# An antibody Fv against a Paenibacillus stress protein

The surface covered by this antibody Fv was a group of helices and adjoining loops on the DNA starvation/stationary phase protection protein of Paenibacillus sp. YN15. It mixed charged side chains with leucines, a tyrosine and exposed backbone.

Target sequence: MLKTDPRADLKPVLESLNQQVAEWTVLYMKWHHFHWYLTGENFFTLHEKFEQLYNEAALNLDELAERMLALDGAPASTLKECLSLAAVKEATGKESPDQMVESAWKDLEYIAGELSKGIELADEHKDDPTADMLTGLKGKVEKHIWMLKSYLK

Starting Fv: VH: EVKLVESGGDLVKPGGSLKLSCAASGFTFSTYWMSWVRQTPDKRLEWVATIVQNGSNEYYPDSVKGRFTISRDNAKNTLYLQMSSLKSEDTAMYYCARRLYRSRFTLGYWGQGTTVTVSS VL: DIELTQSPSSLTVTAGEKVTMSCKSSQSLENPSINVNSLTWYQQKPGQPPKLLIYWDDTRHSGVPDRFTGSGSGRDFTLTISSVQAEDLAVYYCQNSLSRLGTFGAGTKLELK

The two are predicted to dock like this:
């Protein structure tokens, strides 16, 4: 990388953002699967909750990708690329309603941990706007984790 | 200082089972992906398994898929590899490794290894 | 799977010499999202585990001496040691770090006369 490019040090931040783009892309489709295939006593409540979650996933991935573009990055933008980068696995098609909720909060807990690493990287590289963005997202993710875990108690 | 100490390597017969452990210290274990990599007698390195920080997802190459299970106990700062249906080609030194967080798929830190020998 | 071919398999050199070794990938290791080559080099001294040497093709890990230089493009990568020292006696491995399914080269063994 060129010594005269002050944004050269942002490669770790861009990698963290790109991972998030991939994770939220996979979650977008996974939570559509839960929304469509959910059955049982709590259908209406969970049907709405998974719709809220996949709509937020779409907004999150767009905001993260656009931040990459603002930093001269090139976000992952094919499903094949996103699957290869993401650690979140697709739906199995065999989850019970309670397993769908458990899967969702465990994936979000994983995401929150990766957001913490991204915040640290952004802070280390003095990228305040990225650190602020990821911090806000982490707060929203933690709220969802609390709600989903509360459903399962 | 990051420290990874593997244990549990042994001599086993084909078809046998063995569980490896890796004790971690010097870092916040629960926030890092962990991997197992093995080195065969011909000195070749082969990735064996990776697990994300909360254990929600794990990955394997085809050569061990269905026979090996990676797991972790974050309360004990310990990584595990459960091996079953062992074959002679599984004979190797098994290393525990932690990713370099700046470059996701780079293995920044390695333990000393534990030897598994599969022989009649 | 991406295959990595390292050459030569071994080198015997005199201390102080410049050494170059090659790693060739069957597919591009460029990561256009962040503009790096996702190729990692490890050093394994006799009786020791591998240690991280260089990542992203040309970035030295903390504590790695300046005499180690990585370079390359796309599929073709080179590790250079500008003035070999006795402590550099090791096997050097390259690794595909583009995805979590990373593969390793077979290694290049460096020996001193």
């Amino acid at each position: 990388m060129l010594k005269t490019d002050p944004r050269a040090d942002l490669k770790p931040v861009l990698e963290s953002l790109n991972q998030q783009v991939a994770e939220w892309t996979v979650l977008y489709m996974k939570w559509h699967h839960f929304h469509w295939y959910l059955t049982g006593e709590n259908f209406f409540t969970l049907h709405e909750k998974f719709e809220q979650l996949y709509n937020e996933a779409a907004l999150n991935l767009d905001e993260l990708a656009e931040r990459m573009l603002a930093l001269d990055g090139a976000p992952a933008s094919t499903l094949k690329e996103c699957l290869s980068l993401a650690a979140v696995k697709e739906a199995t098609g065999k989850e019970s309603p309670d397993q769908m909720v458990e899967s969702a909060w465990k994936d979000l807990e994983y995401i929150a941990g990766e957001l913490s690493k991204g915040i640290e990287l952004a802070d280390e590289h003095k990228d305040d706007p990225t650190a602020d963005m990821l911090t806000g997202l982490k707060g929203k993710v933690e709220k969802h984790i609390w709600m989903l875990k509360s459903y399962l108690k | 200082e990051v420290k990874l100490v593997e244990s549990g390597g042994d001599l086993v017969k084909p078809g046998g089972s063995l569980k490896l452990s890796c004790a971690a210290s010097g870092f916040t274990f629960s926030t890092y992906w962990m991997s197992w990599v093995r080195q065969t007698p011909d000195k070749r390195l082969e990735w064996v398994a990776t697990i994300v920080q909360n254990g929600s997802n794990e990955y394997y190459p085809d050569s061990v898929k269905g026979r090996f299970t990676i797991s972790r106990d974050n309360a004990k700062n310990t990584l595990y590899l459960q091996m079953s249906s062992l074959k002679s080609e599984d004979t190797a030194m098994y290393y525990c490794a932690r990713r370099l967080y700046r470059s996701r798929f780079t293995l920044g830190y390695w333990g000393q290894g534990t030897t598994v020998t599969v022989s009649s | 799977d991406i295959e990595l071919t390292q050459s030569p398999s071994s080198l015997t050199v005199t201390a102080g010499e410049k050494v170059t070794m090659s790693c060739k990938s069957s597919q591009s290791l460029e990561n256009p999202s962040i503009n790096v080559n996702s190729l990692t080099w490890y050093q394994q001294k006799p009786g020791q585990p591998p240690k991280l040497l260089i990542y992203w093709d040309d970035t030295r890990h903390s504590g790695v001496p300046d005499r180690f230089t990585g370079s390359g493009s796309g599929r073709d990568f080179t590790l250079t040691i500008s003035s070999v020292q006795a402590e550099d006696l090791a096997v050097y491995y390259c690794q595909n770090s583009l995805s979590r399914l990373g593969t390793f080269g077979a290694g290049t063994k460096l020996e001193l006369k």

All structures and outcomes were computed rather than measured, with each mutation judged by how a structure prediction rated the interface. Residues are numbered sequentially along each chain, and the parent sequence means the best design at that point.

## The target's loops and neighbouring helices

In round 1, light-chain Ser33Asn left predicted affinity about the same and was not kept. Both side chains hydrogen-bonded to target Asn18 and the Ala74 backbone. Asparagine also packed against Asn18 and bonded to target Glu81, without evident benefit.

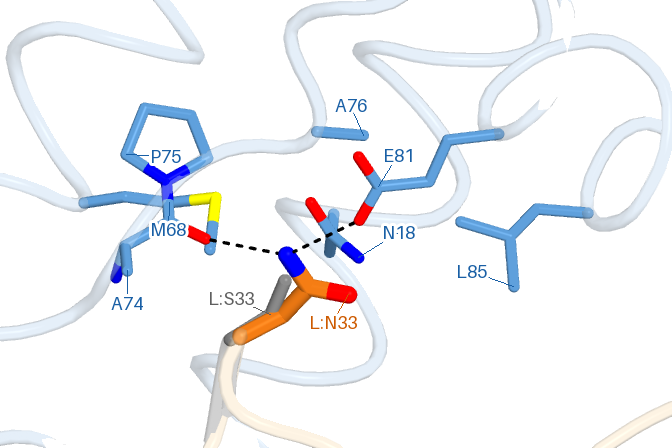
Light-chain Ser33Asn is shown near target Asn18, Ala74 and Glu81, with the old side chain gray, the new one orange and the target blue. Only one of the repeated predictions is pictured each time, with dashes for its possible hydrogen bonds; the text counts only contacts that most of the models share.

In round 2, heavy-chain Asn57His raised predicted affinity and entered the parent sequence. Asparagine had touched target Ala87 and bonded to the Ala87 and Lys89 backbone. Histidine lay against target Ala87, Val88 and Lys89 and bonded to Asp107. Its compact, polar ring probably suited this loop by covering more surface while still hydrogen-bonding.

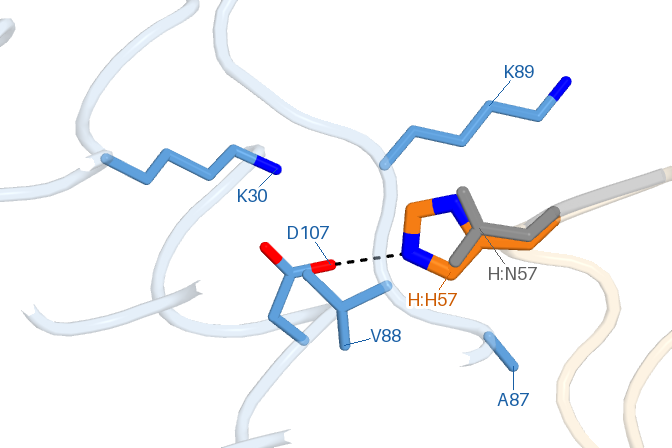
Heavy-chain Asn57His is shown with target Ala87, Val88, Lys89 and Asp107.

Round 3 combined heavy-chain Ser103Pro and Arg104Trp with light-chain Arg100Lys; predicted affinity was higher, and all were carried forward. The tryptophan lost arginine's bonds to target Gln19 and Leu85 but still packed against Glu15 and Gln19. The lysine kept bonds to the target backbone at Ser84 and Ala86 and added Leu83, a natural setting for an ammonium group. The proline, like serine, only grazed target Glu15. This round alone could not apportion the credit.

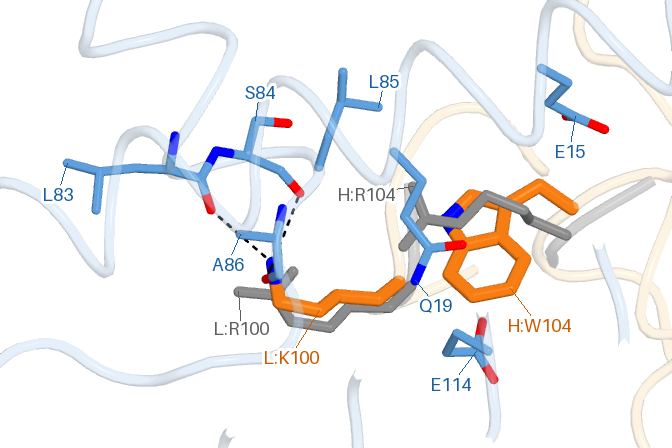
Heavy-chain Arg104Trp and light-chain Arg100Lys are shown with target Glu15, Gln19 and Leu83 through Ala86.

In round 4, heavy-chain His57Lys gave much lower predicted affinity and was discarded. No reliable binding pose emerged, so its contacts were unknown. A flexible, positive side chain may have been a poor replacement for a ring beside target Lys89.

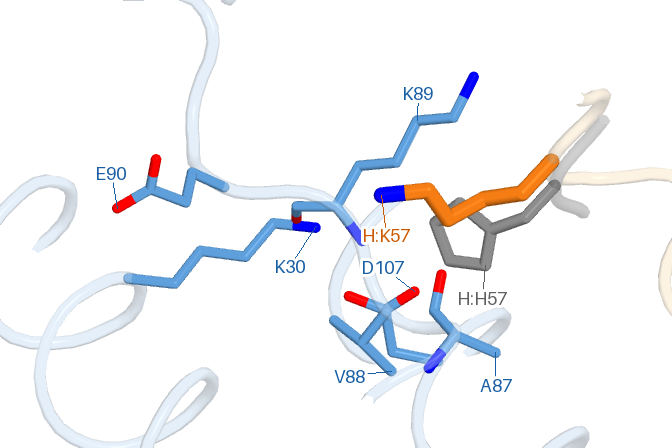
Heavy-chain His57Lys is overlaid on the parent's pose near target Lys30, Lys89 and Asp107.

Round 5 tried heavy-chain His57Asn, Glu58Asp and Arg102Asp, with essentially unchanged predicted affinity, so the parent sequence stood. Heavy-chain Asp58 gained a salt bridge to target Lys89, while Asn57 stopped packing against that lysine but kept the bond to target Asp107. Heavy-chain Asp102 still touched target Pro12 and Leu121. Gains and losses may have cancelled.

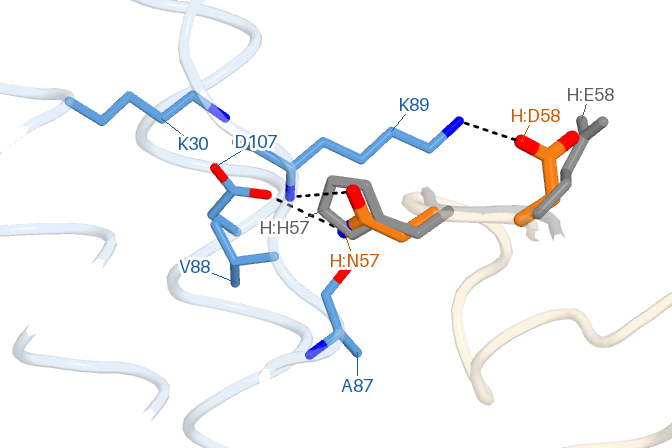
Heavy-chain His57Asn and Glu58Asp are shown with target Lys89 and Asp107.

## The helices beneath CDR-H3

Round 6 introduced heavy-chain Tyr59Thr, Tyr101His and Pro103Arg; predicted affinity fell sharply, and none was kept. Heavy-chain Tyr59 had rested on target Ala87 and Lys89, and heavy-chain Tyr101 on target Ser16, Lys117, Gly118 and Leu121. Their smaller replacements scarcely reached the target, a loss that the arginine's new contact with target Pro12 apparently could not offset.

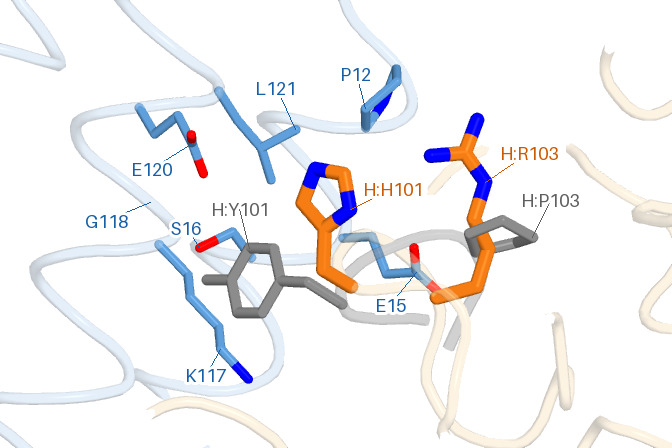
Heavy-chain Tyr101His and Pro103Arg are shown with target Pro12, Lys117 and Leu121.

In round 7, heavy-chain Trp104Arg lowered predicted affinity, so tryptophan stayed. Arginine kept the backbone-mediated bond to target Glu15 and formed a salt bridge with Glu114, but lost the packing against Glu15 and Gln19. This reversal isolated a benefit of tryptophan, whose broad ring probably fitted the site better.

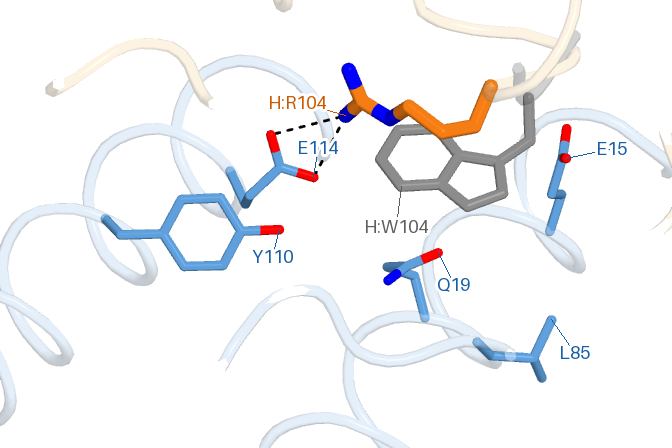
Heavy-chain Trp104Arg is shown with target Glu15, Gln19 and Glu114.

Round 8 joined heavy-chain His57Ser and Tyr101Asn to light-chain Lys100Val, giving far lower predicted affinity and no new parent. Serine offered only a bond to the target Ala87 backbone. Asparagine still touched target Lys117 and Leu121 but lost Ser16 and Gly118. Valine, whose side chain cannot hydrogen-bond, made no lasting contact. Any of these losses could have contributed.

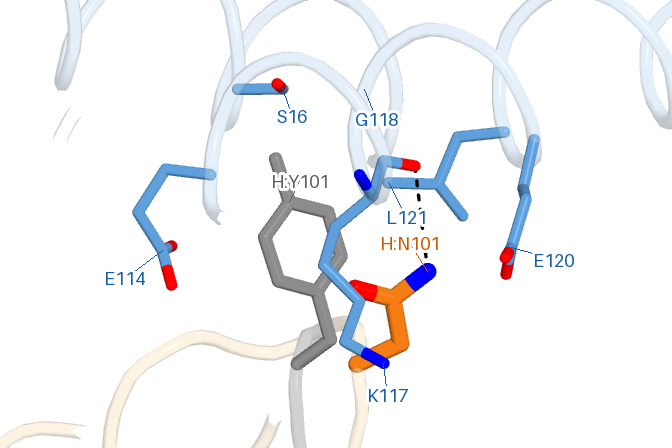
Heavy-chain Tyr101Asn is shown with target Ser16, Lys117, Gly118 and Leu121.

## Around target Tyr110 and Ala87

With heavy-chain Trp33Asn and Gln53His plus light-chain Lys100Gln, round 9 had lower predicted affinity and was set aside. Histidine preserved the bonds to target Tyr110 and Glu114. However, asparagine lost tryptophan's packing on target Ala87 and Tyr110, and glutamine lost lysine's bonds to the target backbone, making these the likelier causes.

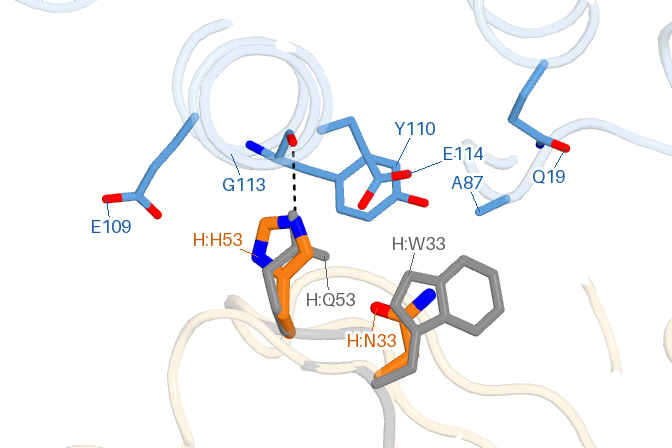
Heavy-chain Gln53His and Trp33Asn are shown with target Ala87, Tyr110 and Glu114.

Round 10 tested heavy-chain Gln53Phe and His57Leu with light-chain Ile34Val; predicted affinity was much lower, and the set was dropped. Valine retained isoleucine's contacts with target Leu14 and Glu15. Phenylalanine and leucine also packed, but lost the hydrogen bonds to target Tyr110, Glu114 and Asp107, while heavy-chain Asn54 lost its bonds to target Lys106 and Glu109. Hydrophobic contact alone seemed insufficient beside this acidic patch.

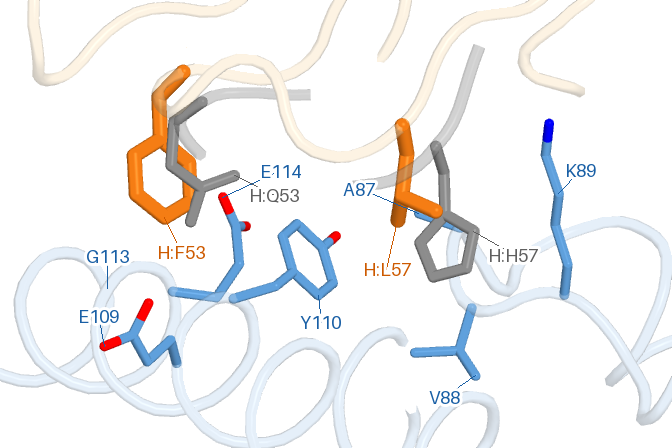
Heavy-chain His57Leu and Gln53Phe are shown with target Lys89, Tyr110 and Glu114.

In round 11, heavy-chain His57Asn and Trp104Ile with light-chain Lys100Ile lowered predicted affinity and were not retained. Asparagine no longer packed against target Val88 and Lys89, and light-chain Ile100 merely brushed target Ser84 where lysine had bonded. Heavy-chain Ile104 kept tryptophan's contacts, so its role was unclear.

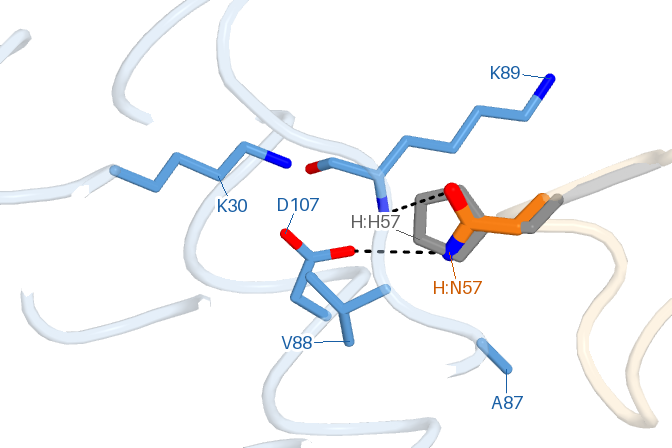
Heavy-chain His57Asn is shown with target Ala87, Val88, Lys89 and Asp107.

## The patches at target Pro12 and Lys89

In round 12, heavy-chain Arg102Tyr made no appreciable difference to predicted affinity, and the parent sequence remained. Tyrosine packed against target Pro12 and Leu121 as arginine had, suggesting that this contact needed no positive charge.

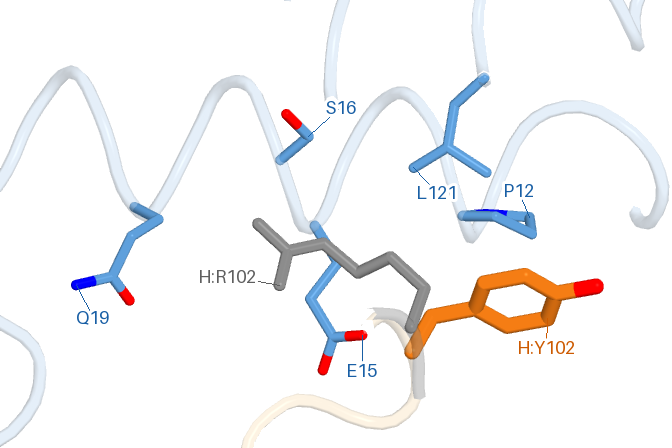
Heavy-chain Arg102Tyr is shown with target Pro12 and Leu121.

Round 13 combined heavy-chain His57Tyr, Arg102Tyr and Trp104Arg, which lowered predicted affinity and were discarded. Each new residue kept its predecessor's contacts, and the arginine added a salt bridge to target Glu114. Heavy-chain Asn54, however, lost its bonds to target Lys106 and Glu109. Trp104Arg had been unfavorable alone and may have contributed again.

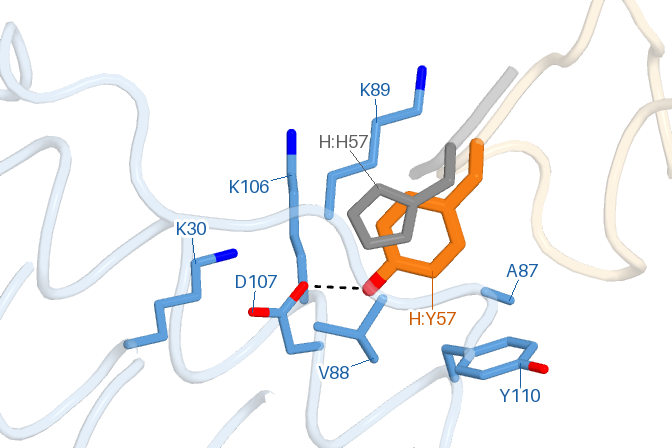
Heavy-chain His57Tyr is shown with target Lys89, Asp107 and Tyr110.

After heavy-chain Trp33Val, Asn54Gln and Tyr59His in round 14, predicted affinity was far lower, and the parent sequence held. Histidine reproduced tyrosine's contacts with target Ala87 and Lys89. Valine lost the packing on target Ala87 and Tyr110, glutamine hardly reached Glu109, and the whole pose shifted. Heavy-chain Trp33, Asn54 or both may have helped seat the antibody.

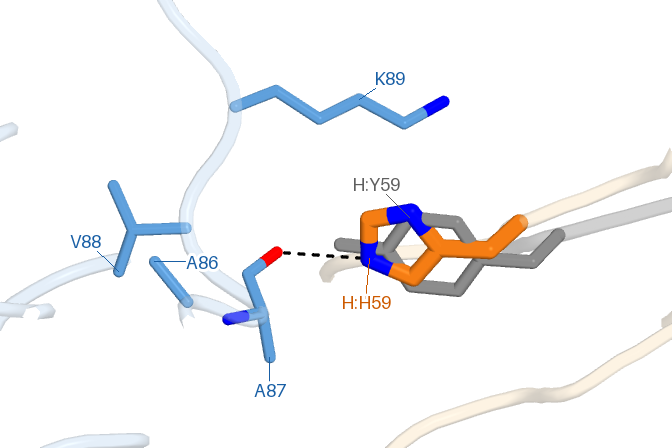
Heavy-chain Tyr59His is shown with target Ala87 and Lys89.

Round 15 brought heavy-chain Glu58Asp, Arg102Asp and Pro103Ser; predicted affinity rose, and this became the parent sequence. Heavy-chain Asp58 again added a salt bridge to target Lys89. Heavy-chain Asp102 kept contact with target Pro12 but not Leu121, and the serine remained marginal to the interface. Both aspartates had appeared in round 5 without a net gain, so retaining heavy-chain His57, restoring Ser103, or both probably mattered.

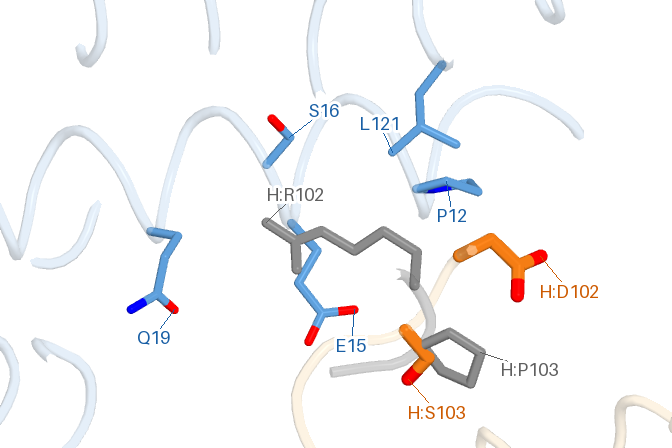
Heavy-chain Arg102Asp and Pro103Ser are shown with target Pro12, Glu15 and Leu121.

## Beside target Lys117 and Leu14

In round 16, heavy-chain Arg99Trp greatly lowered predicted affinity and was not kept. Arginine had sat near the like charge of target Lys117, so removing it might have seemed helpful. Yet tryptophan found no stable contact, and heavy-chain Trp33 and Tyr101 lost their bonds to target Glu114 and Glu120, respectively. The arginine may have supported its neighbours, or the bulky ring may have disturbed them.

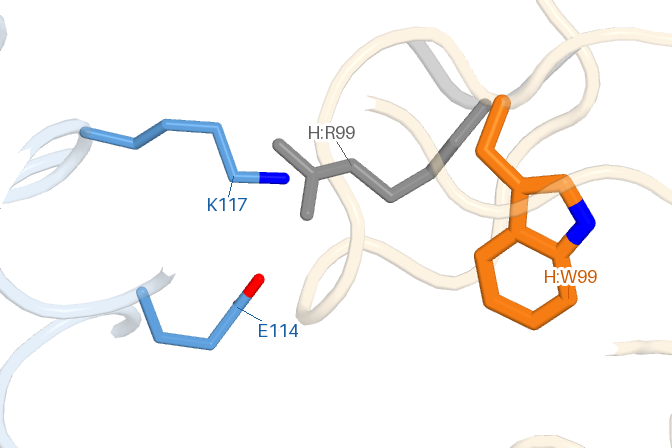
Heavy-chain Arg99Trp is shown with target Glu114 and Lys117.

Round 17 paired heavy-chain Arg99Asn with light-chain Ile34Thr and Leu98Met; predicted affinity was far lower, and none was adopted. The isoleucine had packed against target Leu14 and Glu15, while the leucine had only grazed target Leu85. The variant could not be placed reliably, so its contacts offered no explanation.

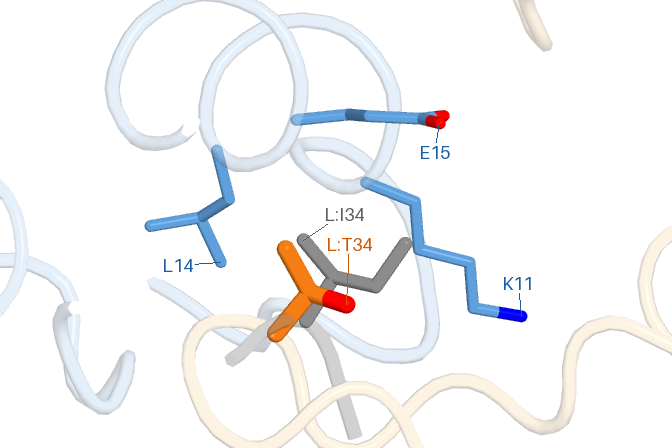
Light-chain Ile34Thr is overlaid on the parent's pose near target Lys11, Leu14 and Glu15.

## The interface as a whole

The best design came from round 15, with a confidently modelled interface and much higher predicted affinity than the start. It carried heavy-chain Asn57His, Glu58Asp, Arg102Asp and Arg104Trp, and light-chain Arg100Lys.

Final Fv: VH: EVKLVESGGDLVKPGGSLKLSCAASGFTFSTYWMSWVRQTPDKRLEWVATIVQNGSHDYYPDSVKGRFTISRDNAKNTLYLQMSSLKSEDTAMYYCARRLYDSWFTLGYWGQGTTVTVSS VL: DIELTQSPSSLTVTAGEKVTMSCKSSQSLENPSINVNSLTWYQQKPGQPPKLLIYWDDTRHSGVPDRFTGSGSGRDFTLTISSVQAEDLAVYYCQNSLSKLGTFGAGTKLELK

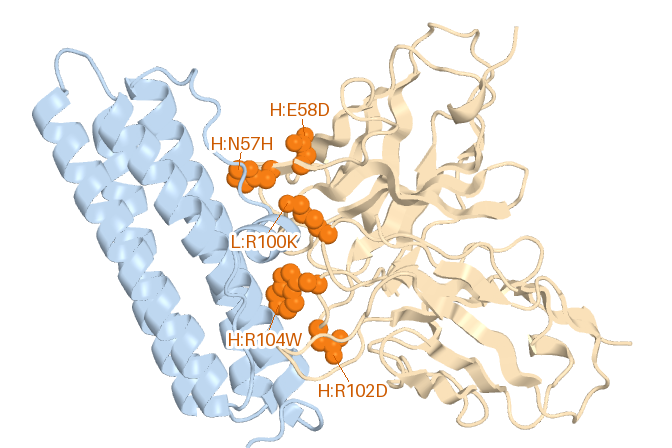
The final complex is shown with the target pale blue, the binder pale orange and side chains that differ from the start as orange spheres.

The predictions most clearly favored three heavy-chain residues, each tested by a single mutation: the polar ring of His57 against target Ala87 through Lys89, the broad ring of Trp104 over target Glu15 and Gln19, and Arg99, whose role seemed indirect.

Evidence from combined mutations was less certain. It favored large aromatics at heavy-chain 33 and 101, against target Tyr110 and Leu121 respectively, hydrogen-bonding side chains at heavy-chain 53 and 54, and aspartate at heavy-chain 58 beside target Lys89. It also favored lysine at light-chain 100, bonding to the target backbone. Heavy-chain 102 and light-chain 33 tolerated the replacements tried.

The predictions disfavored lysine at heavy-chain 57, tryptophan at heavy-chain 99, and combinations that shrank the aromatic residues or exchanged hydrogen-bonding side chains for purely hydrophobic ones. An extra hydrogen bond or salt bridge did not by itself ensure higher predicted affinity.